Minibinder variants against a DUF1367 family protein

The target was a DUF1367 family protein from Pseudomonadota. Its site was a largely helical surface with a hydrophobic middle, bordered by charged side chains, a loop and the C-terminal tail.

Target sequence: MPTIWGIRDGYALRPYRKFATALEDIPEGARLRIKIDKDRNGKFSALFHVMLGLIADAVNSGPATTSIEALKKWVKIKKGHYDVVKLPTPLADGTTHAVDYHSTSFNKMGEDEFHEFCRDACELIRAELAPWIAESPKWKEAMDILNSILPEAA

Starting binder sequence: SRREEIRAVIAEFRREAAERVAAILARYGATEEERREAEELIERMARRLQAYLESNPDMPNEDIEILMEFVIYFIEIEVERRLRQARR

Co-folded model of the target and the binder:
Amino acid sequence: MPTIWGIRDGYALRPYRKFATALEDIPEGARLRIKIDKDRNGKFSALFHVMLGLIADAVNSGPATTSIEALKKWVKIKKGHYDVVKLPTPLADGTTHAVDYHSTSFNKMGEDEFHEFCRDACELIRAELAPWIAESPKWKEAMDILNSILPEAA
Amino acid sequence: SRREEIRAVIAEFRREAAERVAAILARYGATEEERREAEELIERMARRLQAYLESNPDMPNEDIEILMEFVIYFIEIEVERRLRQARR
Repeated sequence: MPTIWGIRDGYALRPYRKFATALEDIPEGARLRIKIDKDRNGKFSALFHVMLGLIADAVNSGPATTSIEALKKWVKIKKGHYDVVKLPTPLADGTTHAVDYHSTSFNKMGEDEFHEFCRDACELIRAELAPWIAESPKWKEAMDILNSILPEAA
Repeated sequence: SRREEIRAVIAEFRREAAERVAAILARYGATEEERREAEELIERMARRLQAYLESNPDMPNEDIEILMEFVIYFIEIEVERRLRQARR
């Protein structure tokens, strides 16, 4: 069953009309298990994700290959967005601990966790990637795209 | 009011961006034309940010701060790119 989006209407949840066909296979009167996730302000999280993508694209045109997911992982590693967990028994190679990286699903992160990640990303990008980005042939395109997604003053 | 808060935030954006960009311009020995172009970029981005904030009145202040910091980083990178390209 795919994720169904909707709105709170009093004590009811009303799925958006575009999901009507997703419900047609459910018998009338069926008992359902429902998981409700409150949507955070998606406009800023989406904008920030686009901006990270522009950074990743610029870095990609240089000596390193990356993706937005690789960039996010790099931030996690550098800024400690992970837990170190002790394994119940050592692995065959003798490893006794594992790294459990925190999720960066921006829509589902707690607000404090999201803000901390964003600040850490900004700091790292400025501190460590600026020279690569400044030499990137794609950076002017990145600035043009940023300008196109921010509303213009009237 | 929210409109007055946005104006104050954008005034701070202009000041911070100008300060950081001025440091870059000085490091490269920027010409008068290069300084004017950088000032134009800051002003254009400030107007765009103001319009964005006005379209998103419920945006939490911490999100605004992060967005401004990141946009200033984009401006800094673009100014440095222009200066490096001109000296190639």

The 88-residue binder met the site mainly through helices 2 and 3. All structures and effects on binding were computed, not measured. Each candidate was made from the parent, the best design up to that point, and compared with it. Residues belong to the binder unless marked as the target's.

1. E69->R was assessed in helix 3, and the binder was predicted to perform like the parent. The glutamate had no steady partner, while the arginine formed a backbone hydrogen bond with target R126, and I66 lost contact with target R119. Charge at this position appeared to matter little. The mutation was not kept.

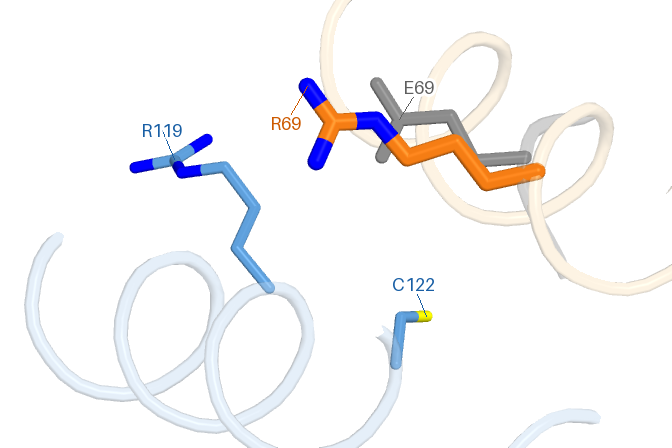
E69->R beside target R119 and C122, with the old side chain in gray, the new one in orange and target residues in blue. Dashes in these pictures mark polar contacts in a single prediction; a bond that most other predictions lack is treated as absent in the text.

2. E62->D left the design an equally good binder in the prediction. The shorter acid on helix 3 still rested on target H115 and paired with target R119, although the hydrogen bond to target H115 and the contact between I66 and target R119 were lost. Preserving the salt bridge may have been enough. The parent kept E62.

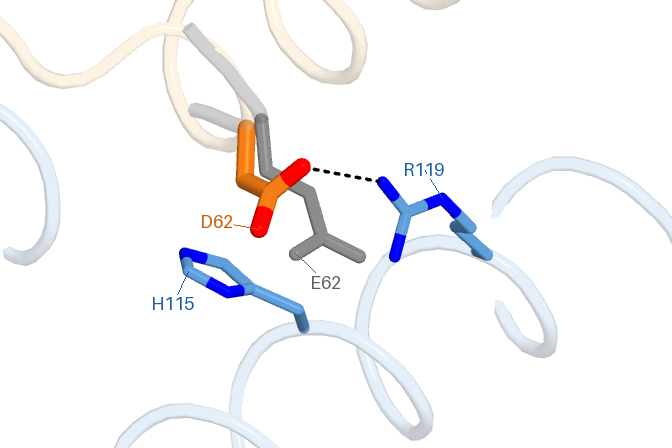
E62->D with target H115 and R119.

3. Following D63->I and Y73->F, both in helix 3, the modelled complex was about as stable as before. I63 gave up a hydrogen bond to target H115 and lay against target N41, F44 and H115. Y73 had touched only target R126, whereas F73 also reached target I55, I125 and I133. Nearby, I77 gained target A130, but I66 lost target F48 and F70 lost target I125. Gains and losses may have cancelled, and neither mutation was kept.

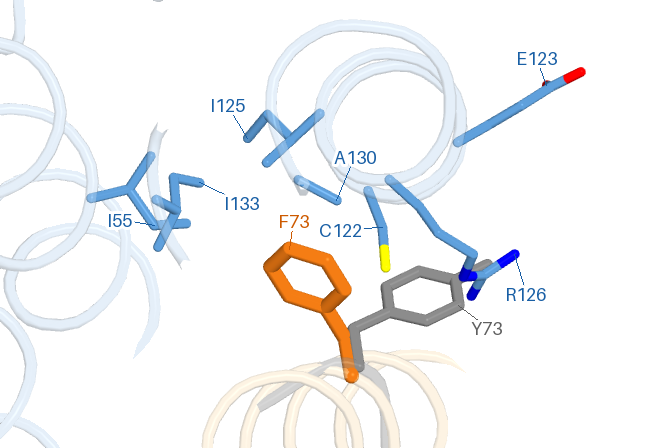
Y73->F among target I55, I125, R126 and I133.

4. The helix 3 mutation E78->N greatly weakened predicted binding. The glutamate had hydrogen-bonded to target W139 and leaned on target M143. The candidate could not be placed reliably on the target, so its contacts were unknown. A shorter, neutral side chain may have been a poorer partner for the tryptophan's ring NH. E78 stayed.

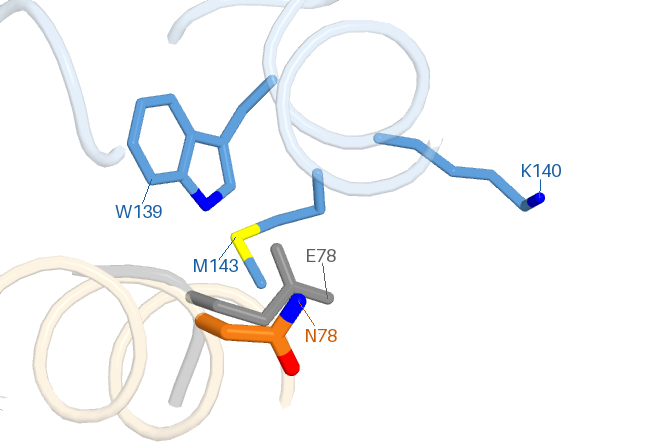
E78->N with target W139, K140 and M143.

5. The prediction for S55->R placed it above the parent. The serine, in helix 2, had made no lasting contact, while the arginine lay against P151 in the target's tail. Its long side chain probably spanned a gap that serine could not, offering the proline ring a surface to rest on. This candidate became the parent.

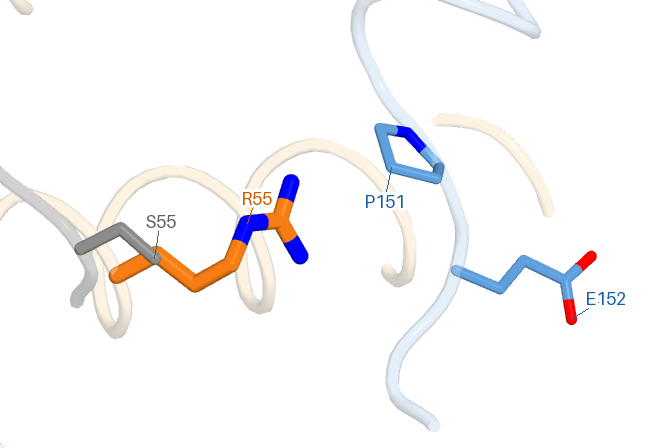
S55->R beside target P151 and E152.

6. After Y52->F in helix 2, the binder was expected to bind as before. Either ring sat against target L47 and L150, which suggested that the hydroxyl added little. M59 and P60 gained contacts with target K43 and N41 respectively, while I66 lost target F48 and L67 lost target M51. The parent was unchanged.

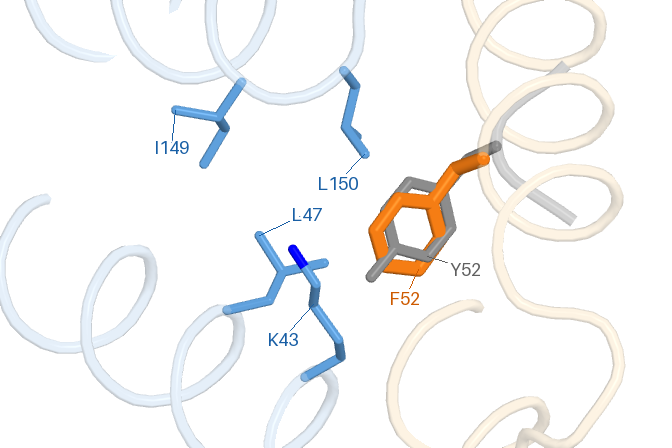
Y52->F with target K43, L47 and L150.

7. R48->A was assessed in helix 2, and the binder was predicted to fall far short of the parent. The arginine had hydrogen-bonded to the backbone of target N147 and L150 and to the side chain of target N147, and formed a salt bridge with target E152. Alanine merely touched target L150 and P151, and I66 and L67 lost target F48 and F44 respectively. Removing the polar network probably loosened the hold on the target's tail. R48 was retained.

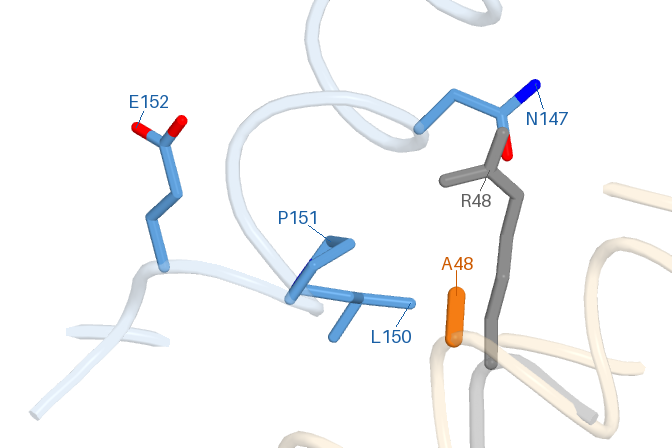
R48->A with target N147, L150, P151 and E152.

8. Y73->T left the design a stronger predicted binder. In this parent, the tyrosine had contacted target I55, I125, R126 and I133 and hydrogen-bonded to the backbone of target I125. Threonine only grazed target I125 and R126, and I66 lost target R119. The contacts did not explain the gain, though a smaller residue may have let helix 3 settle more comfortably. T73 was carried forward with R55.

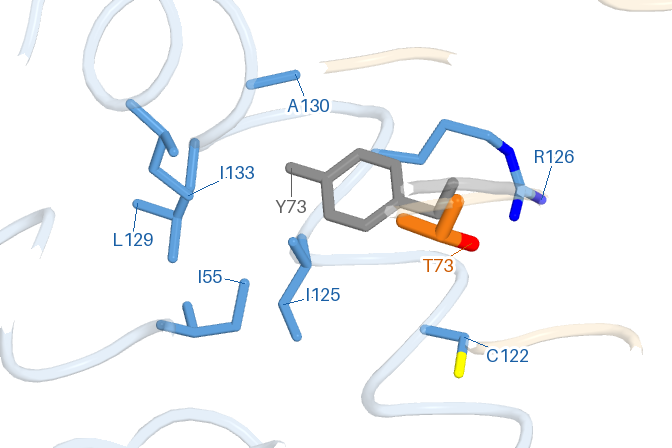
Y73->T among target I55, I125, R126 and I133.

9. Following I77->Q and R81->F in helix 3, the complex was predicted to be far less stable. I77 had nestled among target A130, I133, A134 and W139, and R81 had lain along target A134 and W139. No dependable binding arrangement emerged for the candidate. A polar amide may have suited that nonpolar patch poorly, or the rigid ring may not have fitted, but the two effects could not be separated. Both mutations were dropped.

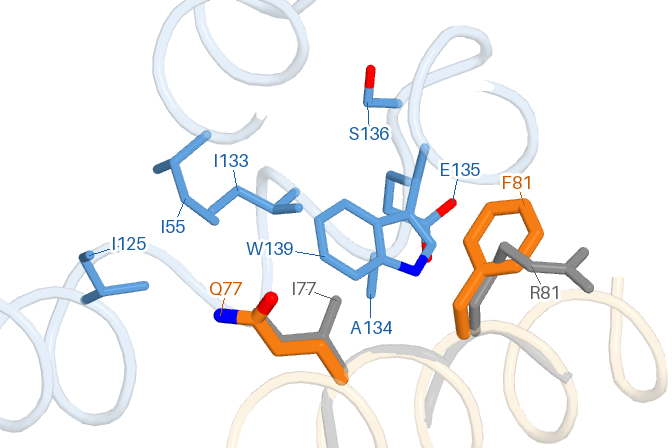
I77->Q and R81->F, laid onto the parent's pose, near target I133, A134 and W139.

10. The paired mutations R48->V and E65->G sharply weakened computed binding. Valine touched target L150 and P151 but made none of the arginine's hydrogen bonds. E65 had only brushed target R119, and glycine had no steady contact. The earlier alanine result pointed toward position 48, but glycine could also have destabilized helix 3, so neither mutation could be blamed alone. The parent stood.

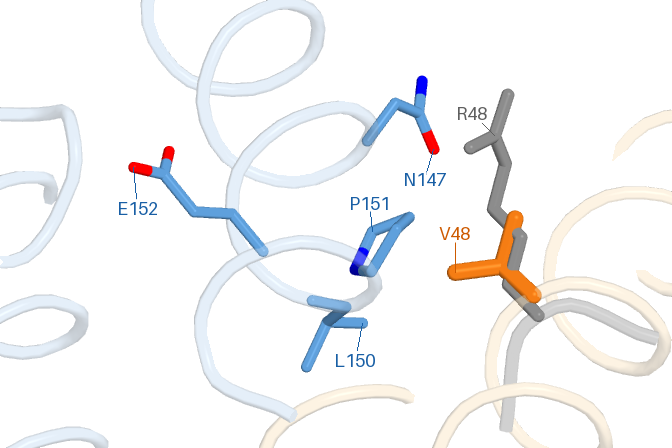
R48->V with target N147, L150, P151 and E152.

11. Modelling of M45->Y against the target placed it level with the parent. The helix 2 methionine had touched only target L146. Tyrosine added target M143 and N147 and hydrogen-bonded to the latter, while R48 lost its bond to that side chain. One hydrogen bond seemed simply to replace another, and the mutation was not kept.

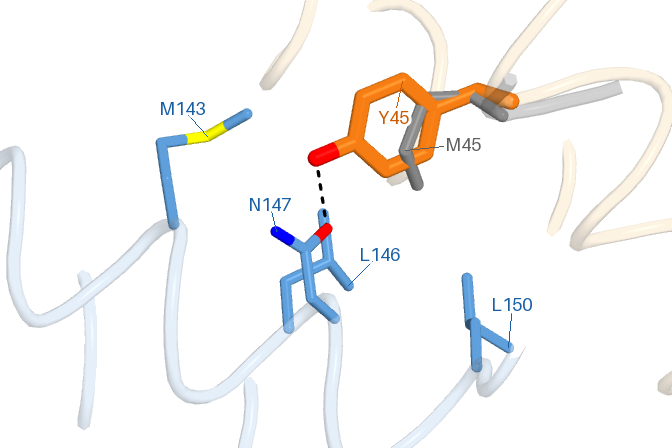
M45->Y beside target M143, L146 and N147.

12. After R20->V in helix 1, the binder was expected to bind about as tightly as the parent. The arginine had rested against target R126, bringing two positive charges together, while valine scarcely reached it. Any relief from repulsion may have been offset by the lost contact. R20 remained.

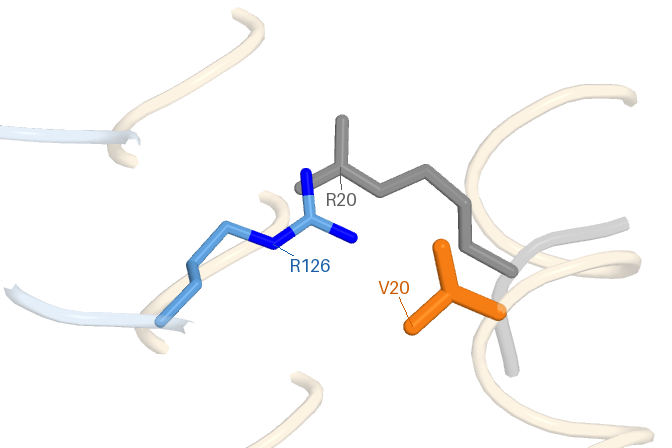
R20->V near target R126.

13. R48->A was assessed again, now alongside T73, and the binder was predicted to underperform the parent. Alanine again touched target L150 and P151, without the hydrogen bonds to target N147 and L150. R44 and M45 both gained contact with target N147, but this apparently could not replace the arginine's polar grip. The mutation was dropped.

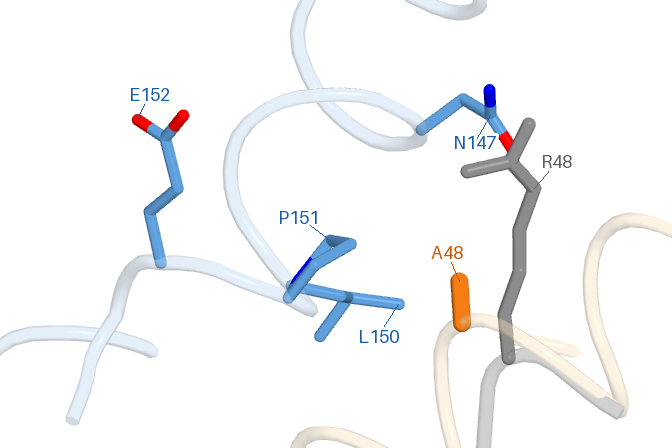
R48->A beside target N147, L150, P151 and E152.

14. D63->S with F70->M, both in helix 3, left the design a stronger binder in the prediction. Serine kept the aspartate's contact with target F44 and its hydrogen bond to target H115, and added one to target N41. Methionine held on to target F48, M51, C122 and I125 but gave up target L52 and I55. Among other shifts, P60 reached target R40, and E78 rested on target W139 instead of hydrogen-bonding to it. The serine's extra bond, the methionine's flexibility or both may have helped. The pair was carried forward.

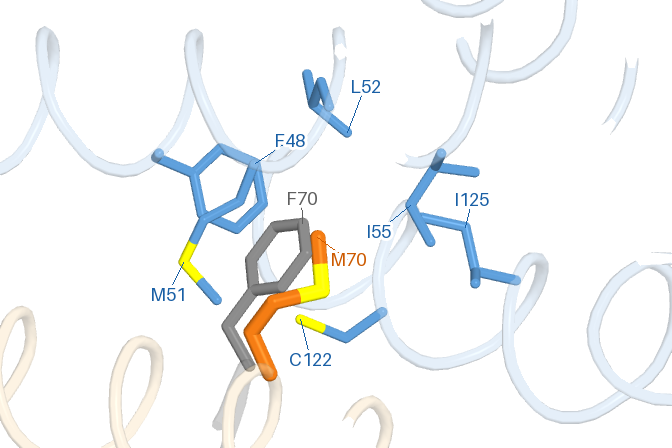
F70->M among target F48, M51, L52, I55, C122 and I125.

15. Following M70->I, the modelled complex was less stable. Isoleucine still met target F48, M51 and C122 but missed target I125, which both methionine and phenylalanine had reached. E62 also lost its salt bridge to target R119, although E69 gained one to target R126. The shorter, branched side chain probably filled this hydrophobic pocket less well. M70 stayed.

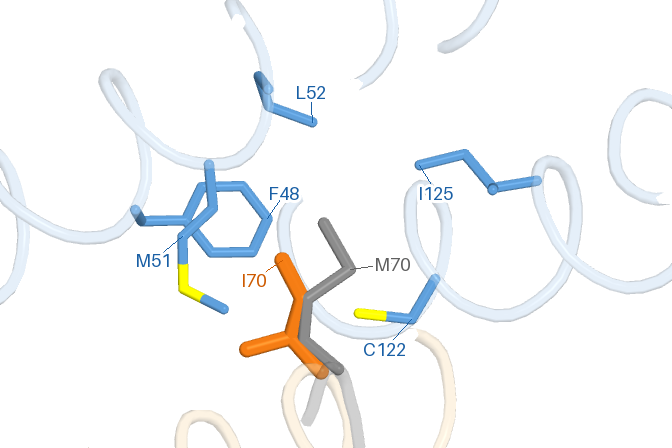
M70->I with target F48, M51, C122 and I125.

16. The helix 3 mutation F74->L weakened predicted binding. The phenylalanine had spanned target M51, L54, I55, W139, M143 and L146, whereas leucine kept only target W139 and L146. M70, E78 and E80 also lost contacts. Hydrophobic character alone seemed insufficient for a pocket this broad, and F74 was retained.

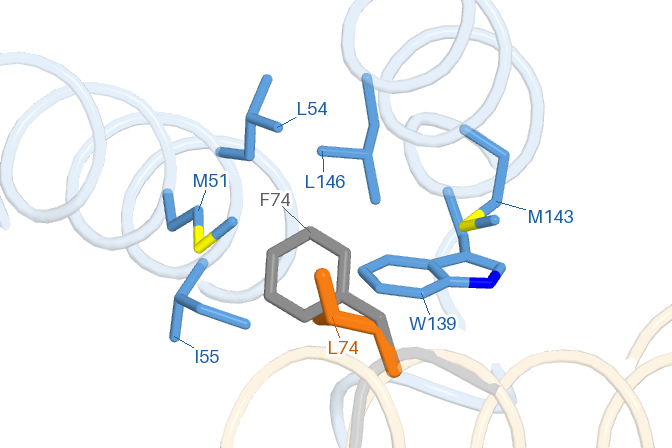
F74->L among target M51, L54, I55, W139, M143 and L146.

The best design of the series was candidate 14, which carried S55->R, D63->S, F70->M and Y73->T. It ranked far above the start in predicted binding, and its interface was modelled with confidence.

Final binder sequence: SRREEIRAVIAEFRREAAERVAAILARYGATEEERREAEELIERMARRLQAYLERNPDMPNESIEILMEMVITFIEIEVERRLRQARR

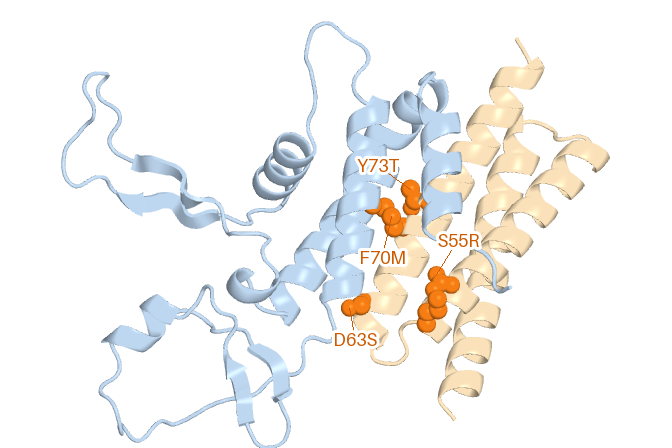
The whole final complex, with the target in pale blue, the binder in pale orange and side chains that differ from the start as orange spheres.

Overall, the predictions favored a hydrophobic face on helix 3, formed by I66, L67, M70, F74 and I77, laid across the target's helices. They preferred a large aromatic ring at 74 and a long nonpolar side chain at 70, where methionine did best when paired with a small hydrogen-bonding serine at 63. Threonine was preferred to tyrosine at 73, and glutamate to asparagine at 78, beside target W139. On helix 2, they favored arginine at 48 to hydrogen-bond to the backbone of target N147 and L150, and arginine at 55 to reach target P151. Positions 20, 45, 52, 62 and 69 tolerated the mutations tried. The predictions argued against small nonpolar residues at 48, isoleucine at 70, leucine at 74, asparagine at 78, and glutamine at 77 combined with phenylalanine at 81.